# Designing a minibinder against threonylcarbamoyl-AMP synthase

The starting design is a helical minibinder of 78 residues that rests its second and third helices against threonylcarbamoyl-AMP synthase from Bacteroidales. All structures and outcomes here come from computation, not measurement.

Target sequence: MIIKAYNNELRPNDINKIVACLEKGGIIIYPTDSVYAFGCHPNQRDAIERICRLREKDLKRPLLSLVCSDIAQAREYTLFNDQTFKLMHSCLPGPYTFILEGSNHLPKSFKERKTVGIRIPNHRVPNLITQSLGMPMMTASLRVPDTDDIEYMTHPELIHERYGGVEILIDGGIGGTIPSTIIDCTGDEPVLVRKGLGDIEL

Starting binder sequence: SFKAEVIAAVRARFRGPDDEQEYFVNQIGEYAEVIDQLIERHARGSKSPEAEEYFRRKVAIYLRAVELTIGDLEEAAQ

The two are predicted to dock like this:
């Protein structure tokens, strides 16, 4: 089904449908401050595996990421020092992925991993979803189609056709093509892994 | 223009749309505008095989987007 996010807002009834879908192990596609992304409940292992297959197999060990509503929610699941906090606070919300050490409270599906990606998008849709879910959402960005027809990652109707098996597409308008900037904060100093949409000088 | 023709046809079929239906009509118009722009650029541009393939591929993609959006409008009108 398609849910329209008029002016990047969601009606309470639509939020309830999205949360119910996630809690039942469904998959959504949703808009962000960068590219459109898949989302699922982080405790739904089969949903995570479906997302990995939908990203078309080149990901032998994909970075698993959590979308959080704020840094306080992220801190429940990760470990980071004051230097990293200050950097995150200066960038977030925004088009950045921070690779952090996972805490003991990581969802079951993540417990075999030492690290996790953290996203706090500057976008109302994922913010409303994570607030209503009461916990982070597992997330993975769409990738460029094998045909290089970029509209199949940016235009909601074409995205929905490409991924007809996904339970909900949230239409927030035409999405971006430039992914988030990735910063590894698991060591002593932050390391730029990927220069994306977010500006940063390390 | 393709936009003018498509909007006229859609308006003739979907009388007095509510705000939700109007959202889809506006999306149809924006996608059709891209097709009009592609046609104009192609008429003024290079005739190379690469330019011809790009034009045909982009027009086909945006025609598909129009078609899918008309389908969404049909569902919203029920």
């Amino acid at each position: 089904m398609i849910i329209k996010a008029y002016n990047n807002e969601l009606r309470p009834n639509d939020i309830n449908k999205i949360v119910a879908c996630l809690e039942k192990g469904g998959i959504i596609i949703y808009p962000t401050d960068s590219v459109y992304a898949f989302g699922c409940h982080p405790n739904q292992r089969d949903a995570i595996e479906r997302i990995c297959r939908l990203r078309e197999k080149d990901l032998k060990r994909p970075l698993l990421s959590l979308v959080c509503s704020d840094i306080a929610q992220a801190r429940e699941y990760t470990l980071f020092n004051d230097q990293t906090f200050k950097l995150m606070h200066s960038c977030l919300p925004g088009p950045y992925t921070f690779i952090l050490e996972g805490s003991n409270h990581l969802p079951k599906s993540f417990k075999e991993r030492k690290t996790v990606g953290i996203r706090i998008p500057n976008h109302r849709v994922p913010n409303l979803i994570t607030q209503s879910l009461g916990m982070p959402m597992m997330t993975a960005s769409l990738r460029v189609p094998d045909t290089d027809d970029i509209e199949y990652m940016t235009h909601p109707e074409l995205i929905h056709e490409r991924y007809g098996g996904v339970e909900i597409l949230i239409d927030g308008g035409i999405g971006g093509t430039i992914p988030s900037t990735i910063i590894d904060c698991t060591g002593d100093e932050p390391v730029l892994v990927r220069k994306g949409l977010g500006d940063i000088e390390l | 223009s393709f936009k003018a023709e498509v909007i006229a046809a859609v308006r003739a079929r979907f009388r007095g749309p509510d705000d939700e239906q109007e959202y889809f009509v506006n999306q149809i118009g924006e996608y059709a505008e891209v097709i009009d722009q592609l046609i104009e650029r192609h008429a003024r541009g290079s005739k190379s095989p690469e330019a011809e393939e790009y034009f045909r591929r982009k027009v086909a993609i945006y025609l598909r987007a129009v078609e899918l959006t008309i389908g969404d409008l049909e569902e919203a009108a029920q």

The binder's third helix lies along an acidic stretch of the target, from Asp149 to Glu161, which also includes Tyr152, His155 and Leu158. Its second helix reaches the target's Lys4 and Tyr6 through Tyr23 and Phe24, and the target's His155 and Glu157 through Tyr31.

Each mutant is built on the best design so far, called the reference, and compared with it. Mutations are always in the binder.

## 1. What does lysine do in place of Ile61?

Ile61, on the third helix, packs against the target's Asp149, Glu151 and Tyr152. With lysine here, the mutant is strongly disfavored by the calculation, and no reliable bound arrangement emerges. A positive charge might seem suited to the neighboring acids, but the site probably depends on isoleucine's compact, nonpolar shape.

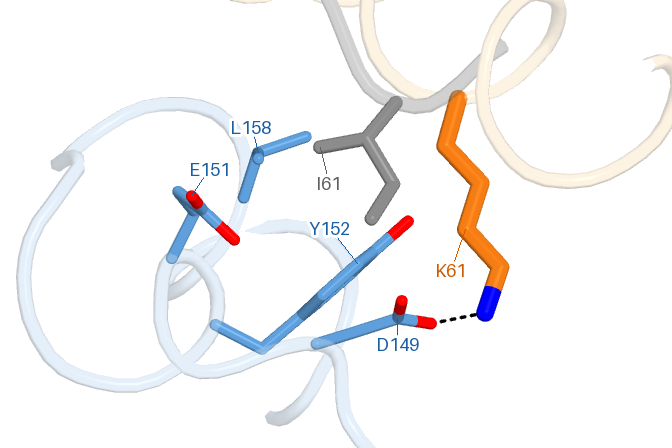
Lysine (orange) in place of Ile61 (gray), with the target's Asp149, Glu151, Tyr152 and Leu158 in blue. Only one of the repeated predictions is pictured each time, with dashes for its possible hydrogen bonds; the discussion ignores those that don't recur across predictions.

## 2. How does tyrosine fare in place of Arg64?

Arg64, a turn further along, lies against the target's Leu158 and Glu161 and forms a salt bridge with the latter. The tyrosine mutant underperforms badly in silico and cannot be placed on the target with confidence. Tyrosine can donate a hydrogen bond, but it lacks the charge and flexible reach that likely make arginine fit.

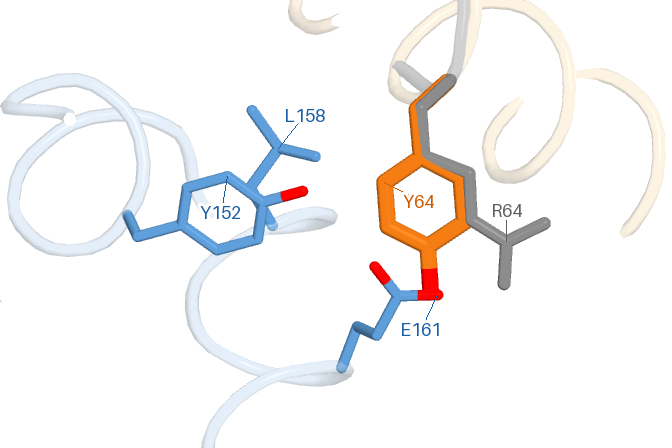
Tyrosine in place of Arg64, overlaid on the reference pose near the target's Tyr152, Leu158 and Glu161.

## 3. What about phenylalanine in place of Arg64?

This mutation offers a purely nonpolar ring where arginine meets the target's Leu158 and Glu161. It is heavily disfavored by the calculation, again with no dependable pose. Whatever packing a ring could offer the leucine apparently cannot make up for leaving the glutamate without its partner.

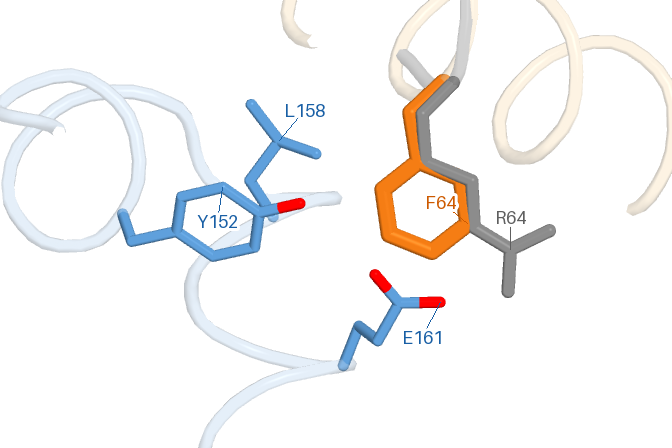
Phenylalanine in place of Arg64, overlaid on the reference pose beside the target's Tyr152, Leu158 and Glu161.

## 4. And histidine in place of Arg64?

Histidine brings a smaller, polar ring to the same spot by the target's Leu158 and Glu161. This mutant also falls far short in silico, and its position on the target is uncertain. Histidine is shorter than arginine and mostly uncharged at neutral pH, so all three rings may share one problem: none preserves the salt bridge.

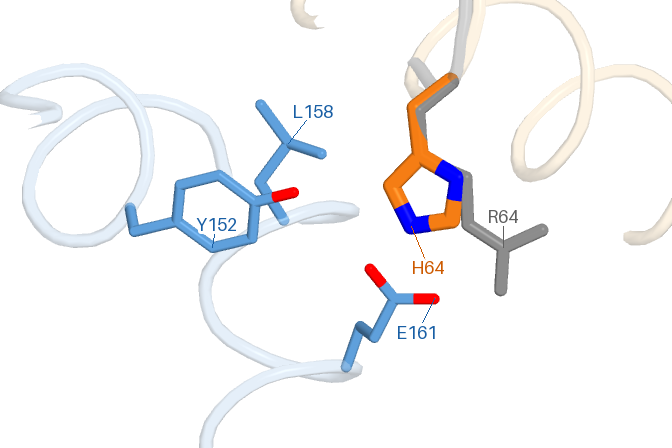
Histidine in place of Arg64, overlaid on the reference pose with the target's Tyr152, Leu158 and Glu161.

## 5. What happens with glutamine in place of Asp72?

Asp72, toward the end of the third helix, holds its negative charge close to the target's Glu157. The mutant is favored by the calculation and becomes the reference. Gln72 only grazes the target's Ile2, Lys4 and Glu157, so the gain probably owes more to relieved repulsion than to new packing.

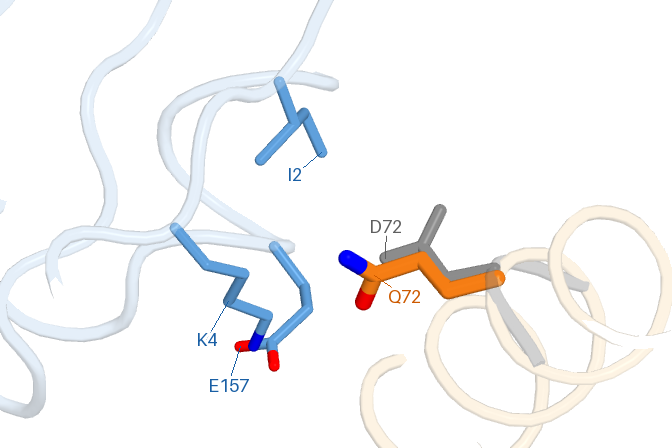
Glutamine in place of Asp72, near the target's Ile2, Lys4 and Glu157.

## 6. How does glutamate do in place of Tyr62?

Tyr62, on the third helix, packs against the target's Glu151 and His155 and hydrogen-bonds to the histidine. The mutant comes out about level in silico, so the reference stays.

Glu62 keeps the hydrogen bond but puts a like charge near the target's Glu151, which also loses its packing with the binder's Lys58. Meanwhile the binder's Gln27, Tyr31 and Thr69 gain contacts with the target's Asp171, Ile174 and Glu157, respectively. These changes may simply cancel.

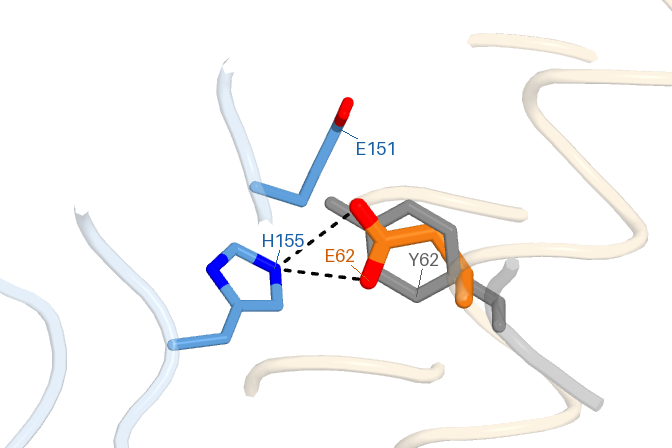
Glutamate in place of Tyr62, beside the target's Glu151 and His155.

## 7. What comes of valine in place of Ile28?

Ile28 sits on the second helix and has no lasting contact with the target. The valine mutant outperforms the reference in silico and replaces it.

Val28 makes no steady contact either. However, the binder's Glu20 now packs on the target's Tyr6, while its Gln27 and Thr69 gain hydrogen bonds to the target's Lys4 and Glu157, respectively. A smaller side chain may let the helices settle differently, though the contacts do not establish how.

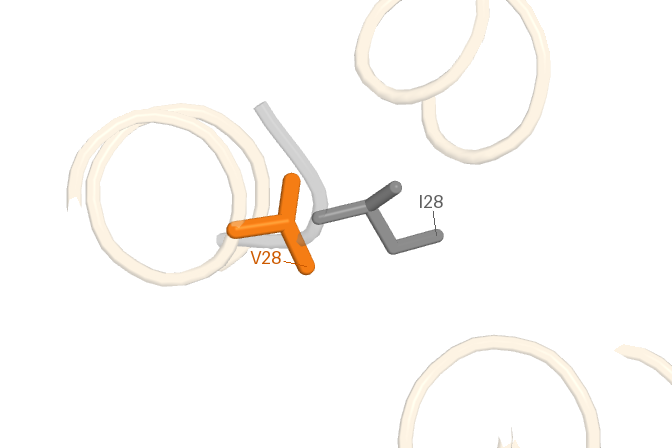
Valine in place of Ile28, with no target residue close enough to draw.

## 8. What about arginine in place of Glu20 and serine in place of Ala65?

Glu20, on the second helix, touches the target's Tyr6, and Ala65, on the third, touches its Leu158. The double mutant is sharply disfavored by the calculation and has no convincing pose. Arginine could be repelled by the target's nearby Lys4 and Arg11, and serine adds a hydroxyl to a nonpolar contact. Either mutation, or both, could be responsible.

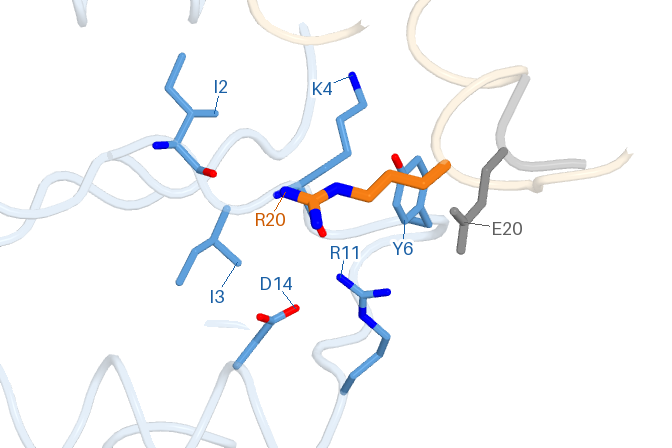
Arginine in place of Glu20, overlaid on the reference pose near the target's Lys4, Tyr6, Arg11 and Asp14.

## 9. How does arginine fare in place of Gln27?

Gln27, on the second helix, hydrogen-bonds to the target's Lys4 and Glu157. The calculation favors this mutant, which is carried forward as the reference. Arg27 packs against the target's Glu157 and forms salt bridges with both it and Asp171. A long, positive side chain that spans these acids is likely worth more than glutamine's neutral hydrogen bonds.

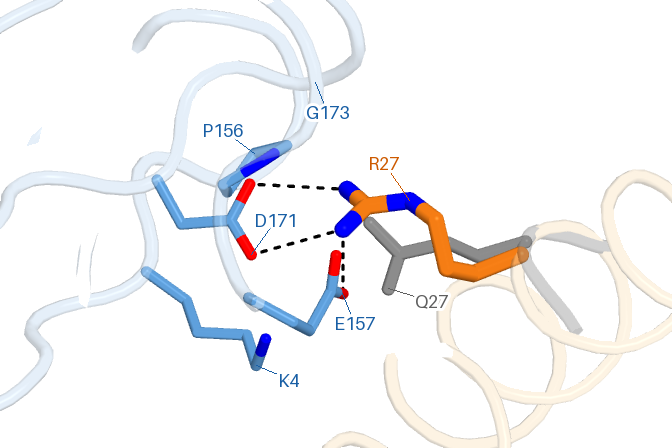
Arginine in place of Gln27, among the target's Lys4, Glu157 and Asp171.

## 10. What happens with glutamate in place of Arg64 and phenylalanine in place of Leu68?

Arg64 pairs with the target's Glu161 and touches Leu158, while Leu68, a turn away, packs on the target's Glu157 and Glu161. Together the mutations underperform by a wide margin in silico.

Glu64 keeps the packing and hydrogen-bonds to the target's Tyr152, but now faces Glu161 with a like charge. Phe68 lies against the target's Ile2, Glu157 and His160, and the binder's Tyr31, Lys58 and Gln72 lose packing contacts. The charge reversal is a plausible cause, given the other mutants at position 64, but phenylalanine's share is unknown.

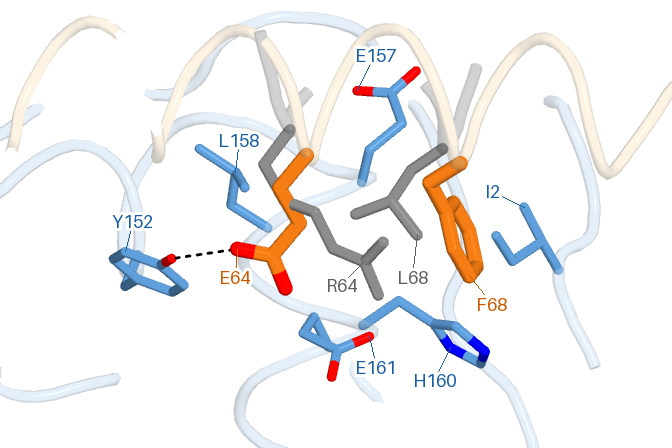
Glutamate in place of Arg64 and phenylalanine in place of Leu68, near the target's Ile2, Tyr152, Glu157, His160 and Glu161.

## 11. What does serine do in place of Leu68?

This time Leu68, which covers the target's Glu157 and Glu161, changes alone. The mutant is strongly disfavored by the calculation. Ser68 touches only the target's Glu157, and the binder's Arg64 gains a hydrogen bond to the target's Tyr152 while losing its packing on Leu158 and Glu161. Leucine's size and shape seem to fill the space and hold the neighboring arginine in position.

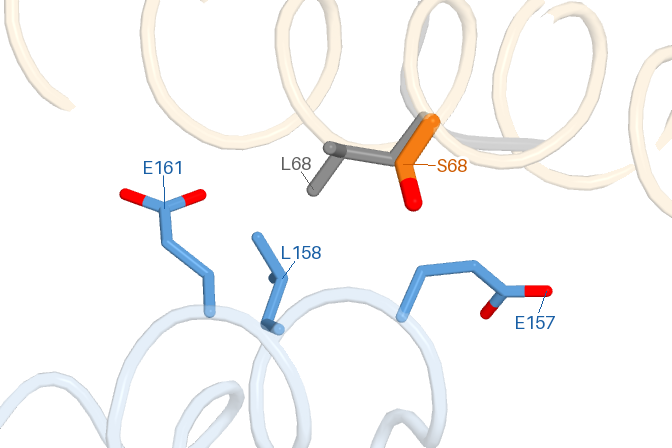
Serine in place of Leu68, beside the target's Glu157, Leu158 and Glu161.

## 12. How about leucine in place of Glu20 and lysine in place of Tyr31?

Glu20 now packs on the target's Tyr6 and forms a salt bridge with its Arg11. Tyr31 lies against the target's His155, Glu157 and Ile174 and hydrogen-bonds to the glutamate. The double mutant underperforms in silico.

Leu20 hardly reaches the target's Tyr6. Lys31 forms a salt bridge with the target's Glu157 but gives up the ring's broader packing. The binder's Ala65 gains contact with that glutamate, while its Arg27 and Thr69 each lose some, and its Tyr23 loses a hydrogen bond to the target's Asp171. The new charge pair apparently cannot repay these losses, which cannot be assigned to one mutation.

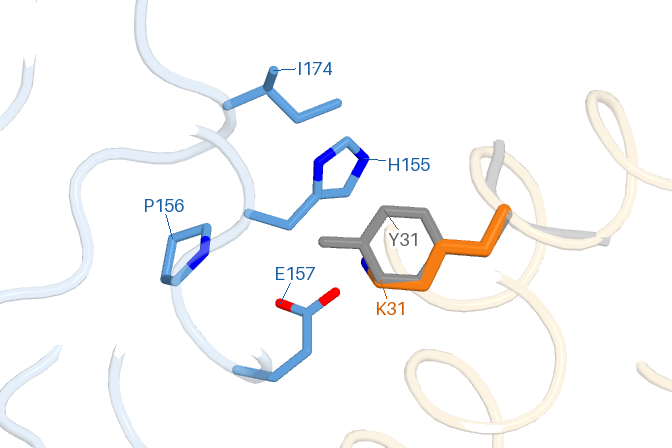
Lysine in place of Tyr31, near the target's His155, Glu157 and Ile174.

## 13. What comes of leucine in place of Val6?

Val6 is on the first helix, with no steady target contact. The calculation neither favors nor disfavors the mutant, and the reference is kept. Leu6 also stays off the target, so a conservative swap here probably has little to act on.

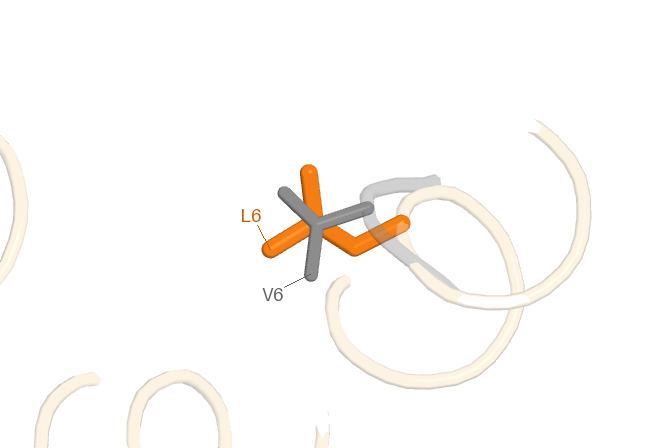
Leucine in place of Val6, with no target residue near enough to show.

## 14. How does glutamate in place of Tyr62 fare in the present reference?

The reference has since acquired Val28 and Arg27, and its Tyr62 packs on the target's Glu151 and His155 while hydrogen-bonding to Glu151. Once more the mutant roughly ties in silico and is not kept.

Glu62 hydrogen-bonds to the target's His155 and sits near the like-charged Glu151. The binder's Glu30 gains packing on the target's Ile174, while its Arg64 loses packing on the target's Glu161. It looks like another even trade.

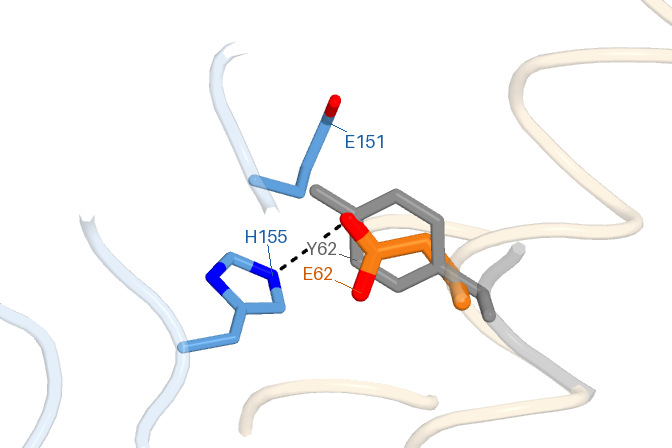
Glutamate in place of Tyr62, next to the target's Glu151 and His155.

## 15. What about leucine in place of Phe24 with glutamate in place of Tyr62?

Phe24, on the second helix, packs against the target's Lys4, and Tyr62 meets its Glu151 and His155. This pair outperforms the reference in silico, and both mutations are carried forward.

Leu24 still packs on the target's Lys4, and Glu62 behaves as before. The binder's Glu20 leaves the target's Tyr6 and Arg11 to form a salt bridge with Lys4. The binder's Glu30 picks up the target's Ile174, while its Lys58 loses packing on the target's Glu151.

Since Glu62 alone changes little in the same reference, the gain points to Leu24 or to the combination. The smaller side chain may give Glu20 room to reach the lysine.

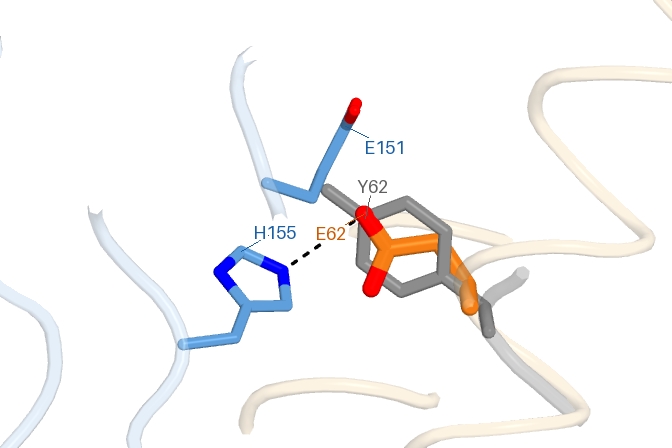
Glutamate in place of Tyr62, shown with the target's Glu151 and His155.

## 16. What does isoleucine do in place of Thr69?

Thr69, on the third helix, hydrogen-bonds to the target's Glu157. The mutant is disfavored by the calculation. Ile69 packs on that glutamate but has no hydroxyl to offer it, which is the likely cost. The binder's Arg27 also loses packing there, and its Glu20 slips from the target's Lys4 back to Tyr6. A new hydrogen bond from the binder's Tyr23 to the backbone of the target's Gly173 does not appear to compensate.

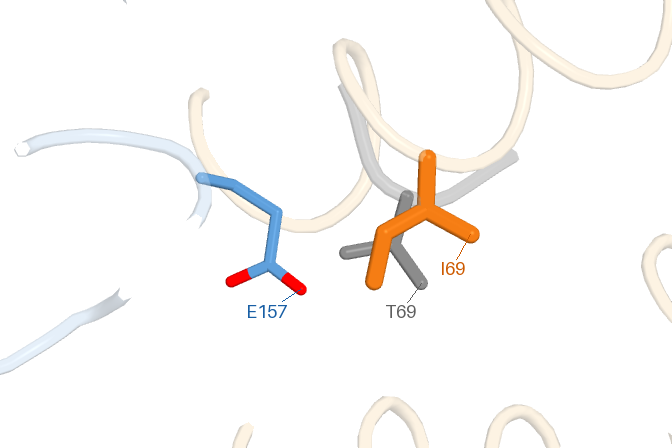
Isoleucine in place of Thr69, beside the target's Glu157.

## 17. How does tyrosine do in place of Arg27?

Arg27 bridges the target's Glu157 and Asp171. With tyrosine, the mutant underperforms severely in silico, and no trustworthy pose is found. Neutral glutamine is tolerated here in earlier designs, so lost charge may be only part of the explanation. A stiff, bulky ring probably also fits poorly between the acids.

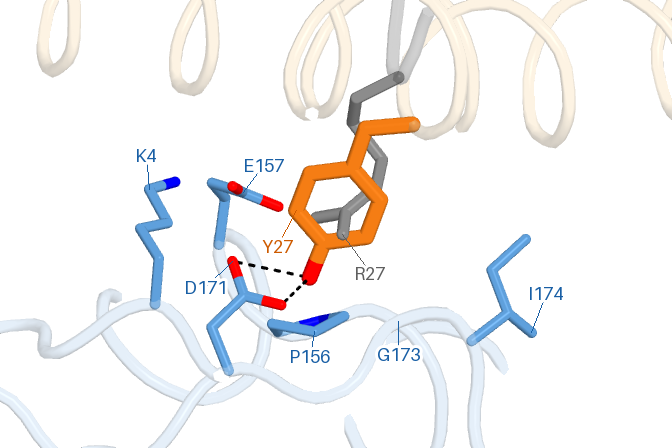
Tyrosine in place of Arg27, among the target's Lys4, Glu157, Asp171 and Ile174.

## 18. What happens with glutamate in place of Ala65?

Ala65 rests its methyl group on the target's Leu158. The calculation strongly disfavors the mutant and cannot settle on a bound arrangement. Glutamate likely crowds a tight nonpolar spot while bringing negative charge near the target's Glu157.

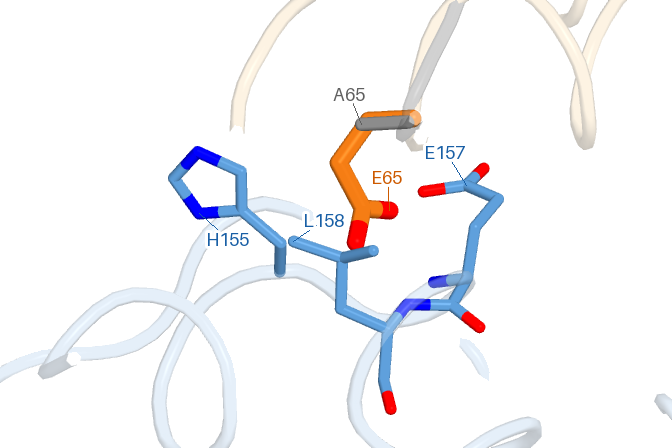
Glutamate in place of Ala65, overlaid on the reference pose near the target's His155, Glu157 and Leu158.

## What the target wants from a binder

The best design overall is mutant 15, which carries Leu24, Arg27, Val28, Glu62 and Gln72. It far outperforms the starting design in silico, and its interface is predicted with confidence.

Final binder sequence: SFKAEVIAAVRARFRGPDDEQEYLVNRVGEYAEVIDQLIERHARGSKSPEAEEYFRRKVAIELRAVELTIGQLEEAAQ

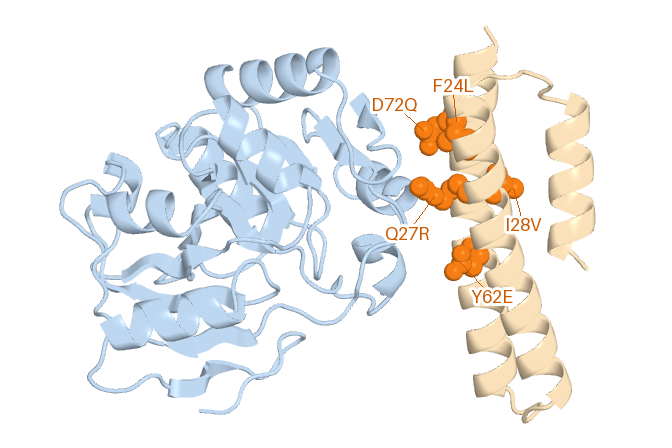
The final complex, with the target in pale blue, the binder in pale orange and the side chains that differ from the start as orange spheres.

The predictions favor long, positive side chains facing the target's acids: the binder's Arg27 between Glu157 and Asp171, and its Arg64 at Glu161. The binder's Arg57 and Lys58 extend this pattern to the target's Asp149 and Glu151, though neither is varied. Around the target's Glu157, neutral hydrogen-bonding groups also suit the calculation, as with the binder's Thr69 and Gln72.

Between these polar contacts, the predictions favor a close nonpolar fit from the binder's Ile61, small Ala65 and Leu68. On the second helix, the best design keeps Tyr23 and Tyr31 for packing and hydrogen bonds, and meets the target's Lys4 with Glu20 and Leu24. Valine is preferred at binder position 28, apparently indirectly, while position 62 accepts tyrosine or glutamate.

By these predictions, a binder should avoid rings at positions 27 and 64, acids at 65 and 72 and probably 64, lysine at 61, a small polar residue at 68, and loss of the hydroxyl at 69.